# Editing a minibinder against a DUF2237 domain-containing protein

The target is a DUF2237 domain-containing protein from Dothideomycetes.

Target sequence: MSKSLNVLKQPLALHSTSPMTGYLRTGYCEVPASDFGNHSIAAEVTEEFLDFSARQGNDLRPIPGMKGGCKWCLCASRWLEAFQAKDREPAGEKIVPKVWLGATNEKALGKVRLEDLRGFAVDGDKQ

Starting binder sequence: DEEIEKKIEKFLEKIKKKYPSVKVKAIPDGDYGGYRYFLTGIKDDDLKKIQKEIEEFAKKNNLKAAIQKIPYPELSPNGHMIILLIFKQ

All structures and binding effects described here are predicted by computer, and none has been measured in a laboratory.

1. On the binder's third strand, I67 forms a backbone hydrogen bond with target D59, and Q68 rests against target L60. What happens when I67V and Q68N shorten both side chains? By the model, the mutant is far less likely to bind, so the starting design remains the incumbent, the best so far. V67 keeps the backbone bond, but N68 leaves target L60 and hydrogen-bonds to target N58 and R78. These polar contacts may not repay the lost packing, though either edit could be responsible.

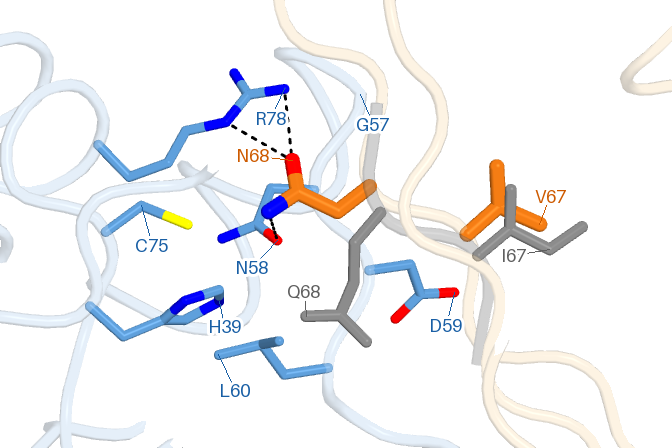
Q68N and I67V near target N58, D59, L60 and R78, with old side chains gray, new ones orange and target residues blue. These views use one predicted model apiece and draw its polar contacts as dashes; the text follows the consensus of the predictions, so the two can differ.

2. Binder loop residue D31 has no steady target contact, while Y32 lies against target R25, I63 and W72 and hydrogen-bonds to the backbone of target P64. How do D31G and Y32L fare? The predicted effect is positive, and both edits are carried forward. L32 still meets target R25 and W72, and G31 grazes target M20 and R25. Leucine may supply enough nonpolar surface while glycine lets the loop settle, but their contributions cannot be separated.

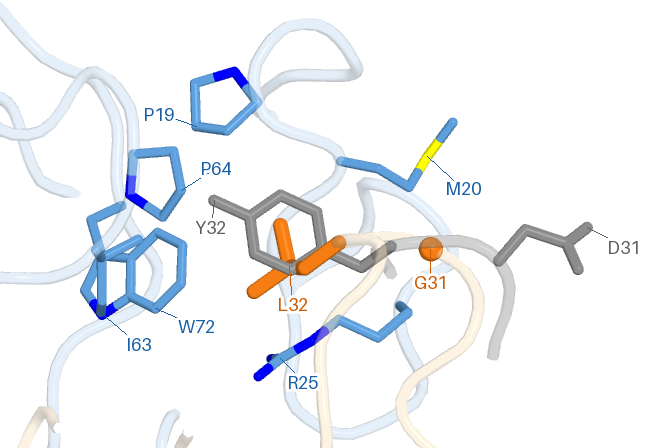
Y32L and D31G beside target M20, R25, I63, P64 and W72.

3. Binder L32 now sits against target R25 and W72, and E74, in another binder loop, forms a salt bridge with target K111. What follows from L32H with E74P? The model makes binding much less likely, and the incumbent stays. H32 keeps both neighbors and adds a hydrogen bond to the backbone of target M20, whereas P74 has no lasting contact. The lost salt bridge, proline's restricted backbone or histidine's polarity could each contribute.

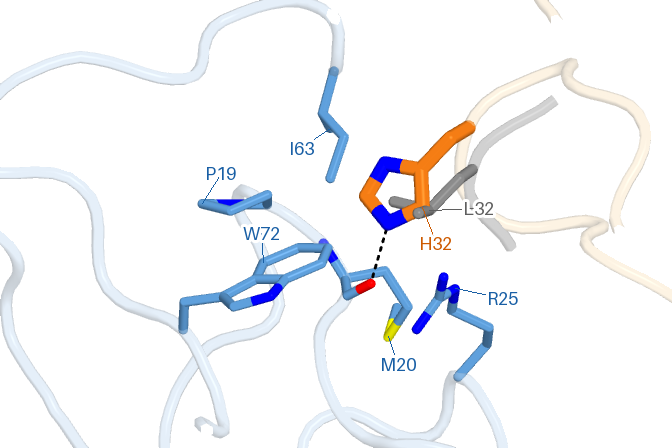
L32H with target M20, R25 and W72.

4. Binder D29 makes a salt bridge from its loop to target R25, and F87, on the binder's fourth strand, covers target I63 and P64. What do D29Q and F87M do? Their predicted effect is strongly negative, and neither is kept. The model cannot place the mutant reliably, so its contacts are unknown. Removing a complementary charge and a broad aromatic face together plausibly weakens two points of attachment.

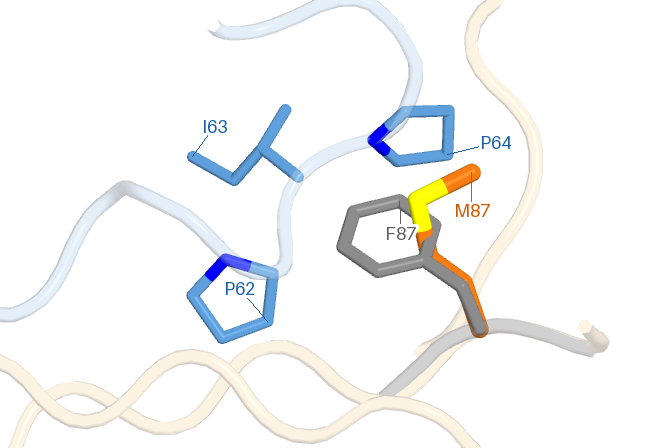
F87M near target P62, I63 and P64, with the mutant laid onto the earlier design's pose.

5. Binder A66, on the third strand, touches target P62. Binder loop residue Y72 contacts target F36, G37, C75, S77 and K111, hydrogen-bonding to that serine. How does A66Q with Y72S compare with the incumbent? It is far less likely to bind, by the model, and is set aside. No dependable bound arrangement emerges. Serine probably cannot fill the ring's space, and glutamine may be too long or polar for alanine's site.

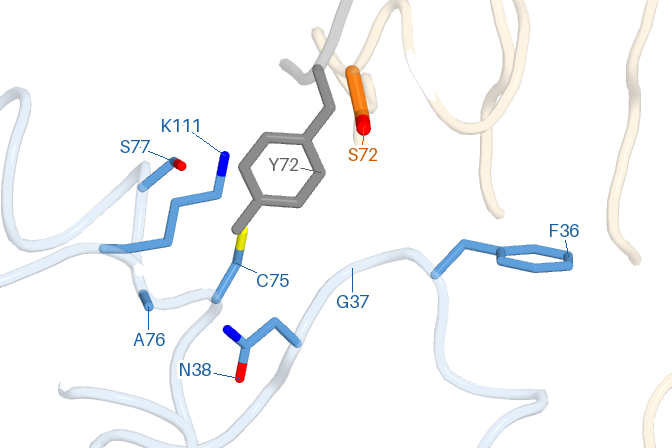
Y72S superimposed on the earlier design's pose, near target F36, G37, C75, S77 and K111.

6. Suppose D29K reverses the charge paired with target R25, while Y72F removes the hydroxyl from the tyrosine that bonds to target S77. What results? The predicted effect is large and negative, leaving the incumbent in place. The mutant's position on the target is uncertain. Repulsion from target R25 and lost hydrogen bonding are both reasonable explanations, so this pair does not establish that the hydroxyl is needed.

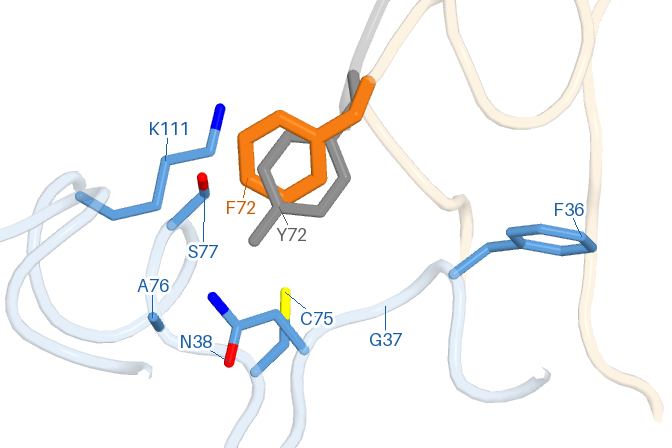
Y72F overlaid on the earlier design's pose, with target F36, C75, S77 and K111.

7. Binder loop residue I27 only brushes target Y23, while L85, on the fourth strand, presses against target I63. Do I27V and L85W help or hurt? Binding becomes much less likely in the model, and both edits are dropped. V27 has no steady contact. W85 reaches target R25, I63 and W72, but binder L32 loses its contacts and binder D29 its salt bridge. The bulky indole seems to win its place by displacing its neighbors.

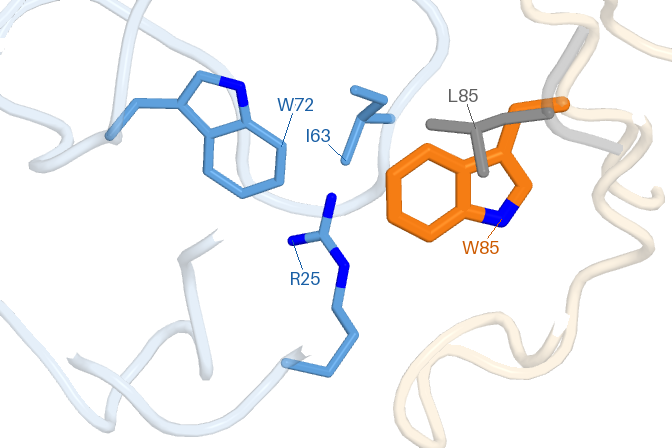
L85W among target R25, I63 and W72.

8. Binder A66 meets target P62, and binder loop residue P71 nestles against target C75 and R78. What is the effect of A66M with P71E? It is predicted to be strongly negative, so the incumbent holds. The model finds no trustworthy placement. Although glutamate could in principle pair with target R78, losing proline's rigidity or crowding alanine's site may matter more.

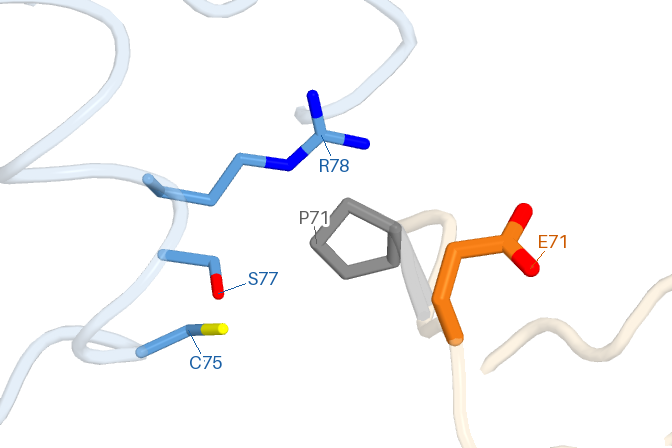
P71E near target C75, S77 and R78, with the mutant set onto the earlier design's pose.

9. Binder A66 and Q68 face nonpolar residues, target P62 and L60 respectively. What comes of adding hydrophobic bulk through A66I and Q68F? By the model, this mutant is far less likely to bind, and it is not retained. Its contacts cannot be assigned with confidence. One possibility is that larger side chains hold the third strand too far from the target for its backbone hydrogen bonds to form.

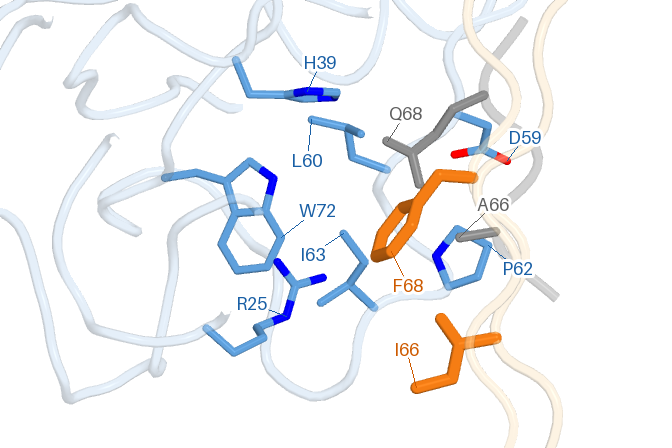
Q68F and A66I with target D59, L60, P62, I63 and W72.

10. Binder I67 pairs its backbone with target D59, and binder P71 leans on target C75 and R78. Where do I67N and P71D lead? The predicted effect is sharply negative, and the incumbent is unchanged. N67 preserves the backbone bond, but D71 makes no steady contact, and binder K69 now lies near the like charge of target R78. Lost proline packing is a likely cost, and asparagine may also support the strand less well than isoleucine.

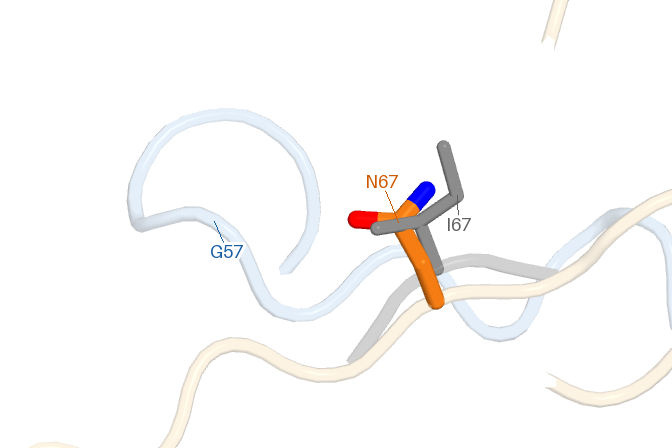
I67N shown with target G57.

11. Binder K69, on the third strand, touches target G57 and uses its backbone to hydrogen-bond with target G57 and R78. Binder I83, on the fourth, just reaches target H39. How does the design respond to K69R and I83E? It is more likely to bind, by the model, and becomes the incumbent. R69 keeps the backbone bonds and adds a hydrogen bond to the backbone of target Q56, despite lying near positively charged target R78. E83 hydrogen-bonds to target H39. Either new polar contact, or both, could explain the gain.

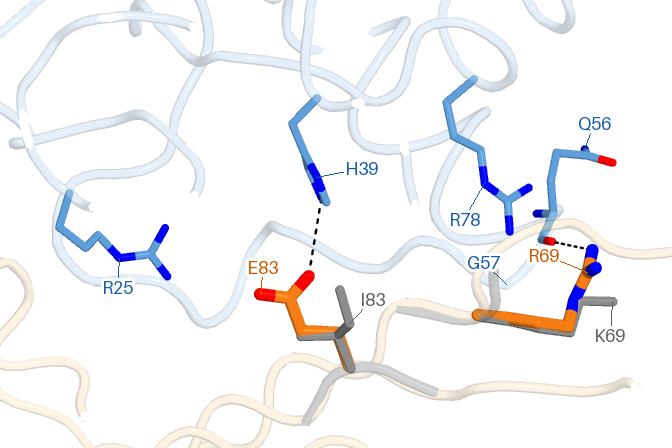
K69R and I83E beside target R25, H39, Q56, G57 and R78.

12. Q51, in the binder's second helix, has no steady target contact, while binder F87 lies over target I63 and P64. What do Q51V and F87Y bring? They have a large negative predicted effect and are discarded. V51 still lacks a target partner, Y87 keeps the same neighbors, and binder L32 loses touch with target R25. These small contact changes do not explain the size of the drop.

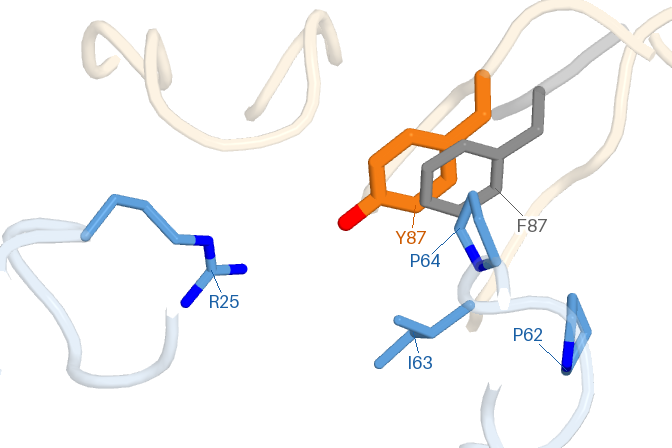
F87Y with target R25, P62, I63 and P64.

13. Binder G31 skims target M20 and R25, and K64, on the binder's third strand, makes only faint contact with target P62. How do G31E and K64V affect the prediction? The mutant is about as likely to bind as the incumbent, which stays. E31 settles against target M20, V64 against target P62, and binder R36 against target R25. The extra contact apparently adds little, or is offset by costs elsewhere.

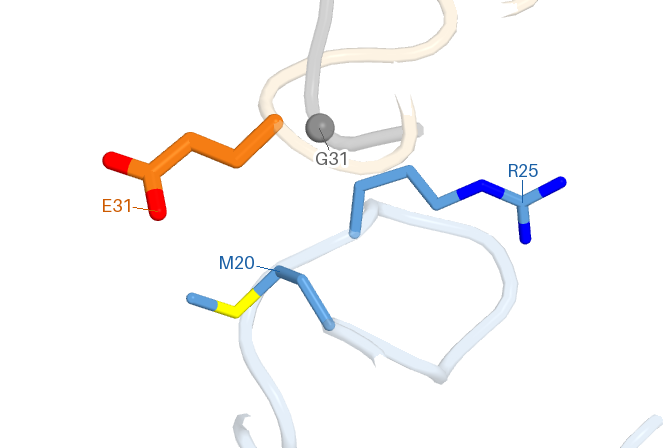
G31E next to target M20 and R25.

14. In the present incumbent, binder Y72 only grazes target F36, while binder F87 still covers target I63 and P64. What happens with Y72R and F87M? The model rates binding far less likely, and neither edit survives. R72 hydrogen-bonds to the backbone of target F36 and M87 keeps the ring's neighbors, but binder L32 loses target W72, and binder F38 shifts from target Y23 to target F36. This suggests a less favorable seating of the binder, which either edit might cause.

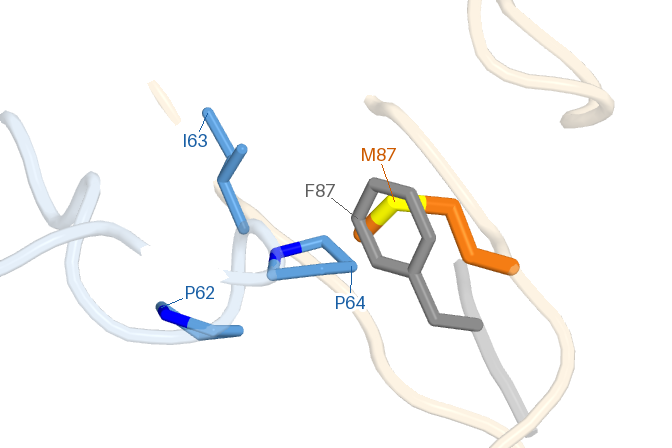
F87M alongside target P62, I63 and P64.

15. Binder P71 now rests on target S77 and R78. What if P71R accompanies F87M, which again replaces the ring over target I63 and P64? The predicted effect is strongly negative, and the incumbent remains. R71 forms a salt bridge with target E81 but sits near the like charge of target R78, while M87 touches target P62, I63 and P64. Repulsion, a looser loop or the missing aromatic face may outweigh the new contacts.

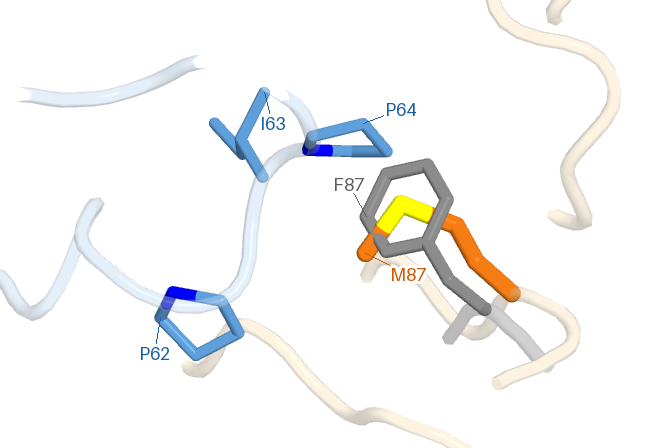
F87M shown against target P62, I63 and P64.

16. Neither E55, in the binder's second helix, nor N78, in a binder loop, contacts the target steadily. What do E55K and N78I change? By the model, the mutant is more likely to bind, and it takes over as incumbent. Neither new side chain has a steady target partner, so direct contacts do not explain the gain. An effect on the binder's own conformation or overall charge is possible.

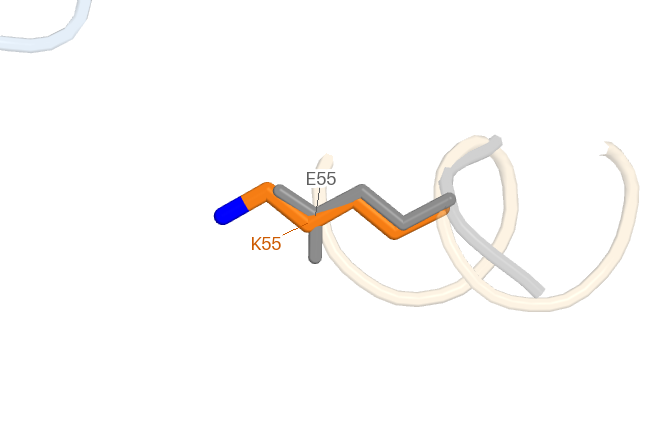
E55K, with no target residue close enough to be drawn.

17. R36, on the binder's second strand, hydrogen-bonds to the backbone of target Y23 while lying near the like charge of target R25. Binder Y72 sits against target F36. How do R36Y and Y72E fare? Their predicted effect is large and negative, and they are not adopted. Y36 loses the hydrogen bond and hardly reaches target R25. E72 hydrogen-bonds to target S77 and, like binder E74, forms a salt bridge with target K111. The lost backbone contact or aromatic packing may be worth more than these additions.

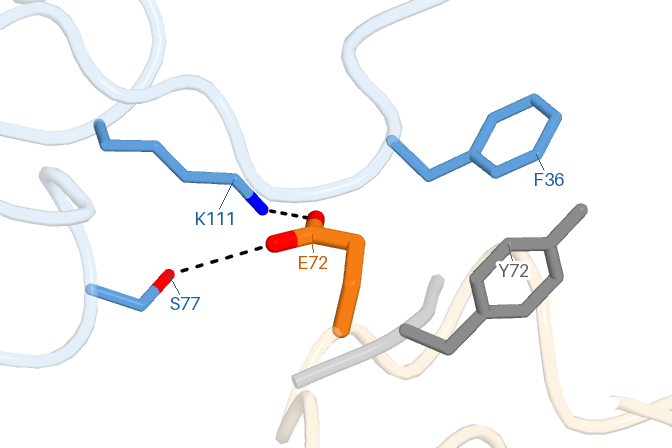
Y72E near target F36, S77 and K111.

The best design overall is mutant 16, which carries D31G, Y32L, E55K, K69R, N78I and I83E. By the model, it is far more likely to bind than the starting design, and its interface is predicted with confidence.

Final binder sequence: DEEIEKKIEKFLEKIKKKYPSVKVKAIPDGGLGGYRYFLTGIKDDDLKKIQKEIKEFAKKNNLKAAIQRIPYPELSPIGHMIELLIFKQ

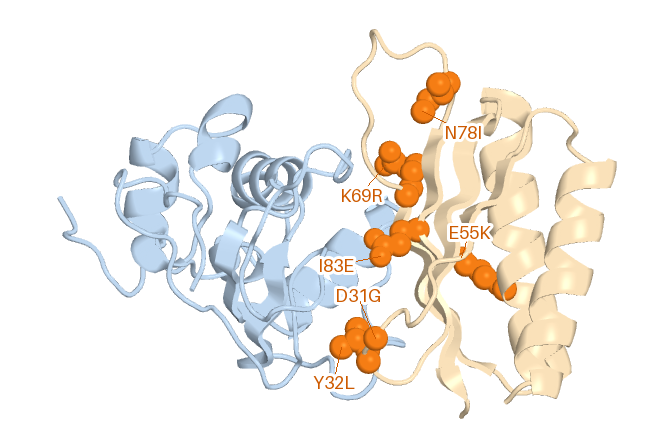
The whole final complex, with the target pale blue, the binder pale orange and side chains that differ from the start as orange spheres.

Against this target, the predictions favor a binder strand that pairs with an exposed loop, with the backbones of binder I67 and R69 bonding to target D59 and G57. Around it they favor closely fitted packing: small binder A66 against target P62 and I63, binder Q68 long enough to reach target L60, medium-sized binder L85 on target I63, and aromatic binder F87 across target P62, I63 and P64. In the binder's loops, nonpolar L32 meets target R25 and W72, rigid P71 meets target S77 and R78, and aromatic Y72 meets target F36. Binder M81 and F38 add hydrophobic contact with target F36 and Y23 respectively.

The favored polar contacts come from long, charged side chains. Binder R36 and R69 reach the target backbone at Y23 and Q56. Target R25 appears to suit an acidic partner, which is binder D29 at the start and binder E83 in the final design.

The predictions disfavor mutants that enlarge binder positions 66 or 85, put a charge at 71, or replace Q68, Y72 or F87, even with close relatives. Because every edit comes paired with another, these preferences are inferences about individual positions. Added hydrogen bonds or salt bridges do not by themselves make predicted binding more likely, especially when existing packing is given up to make them.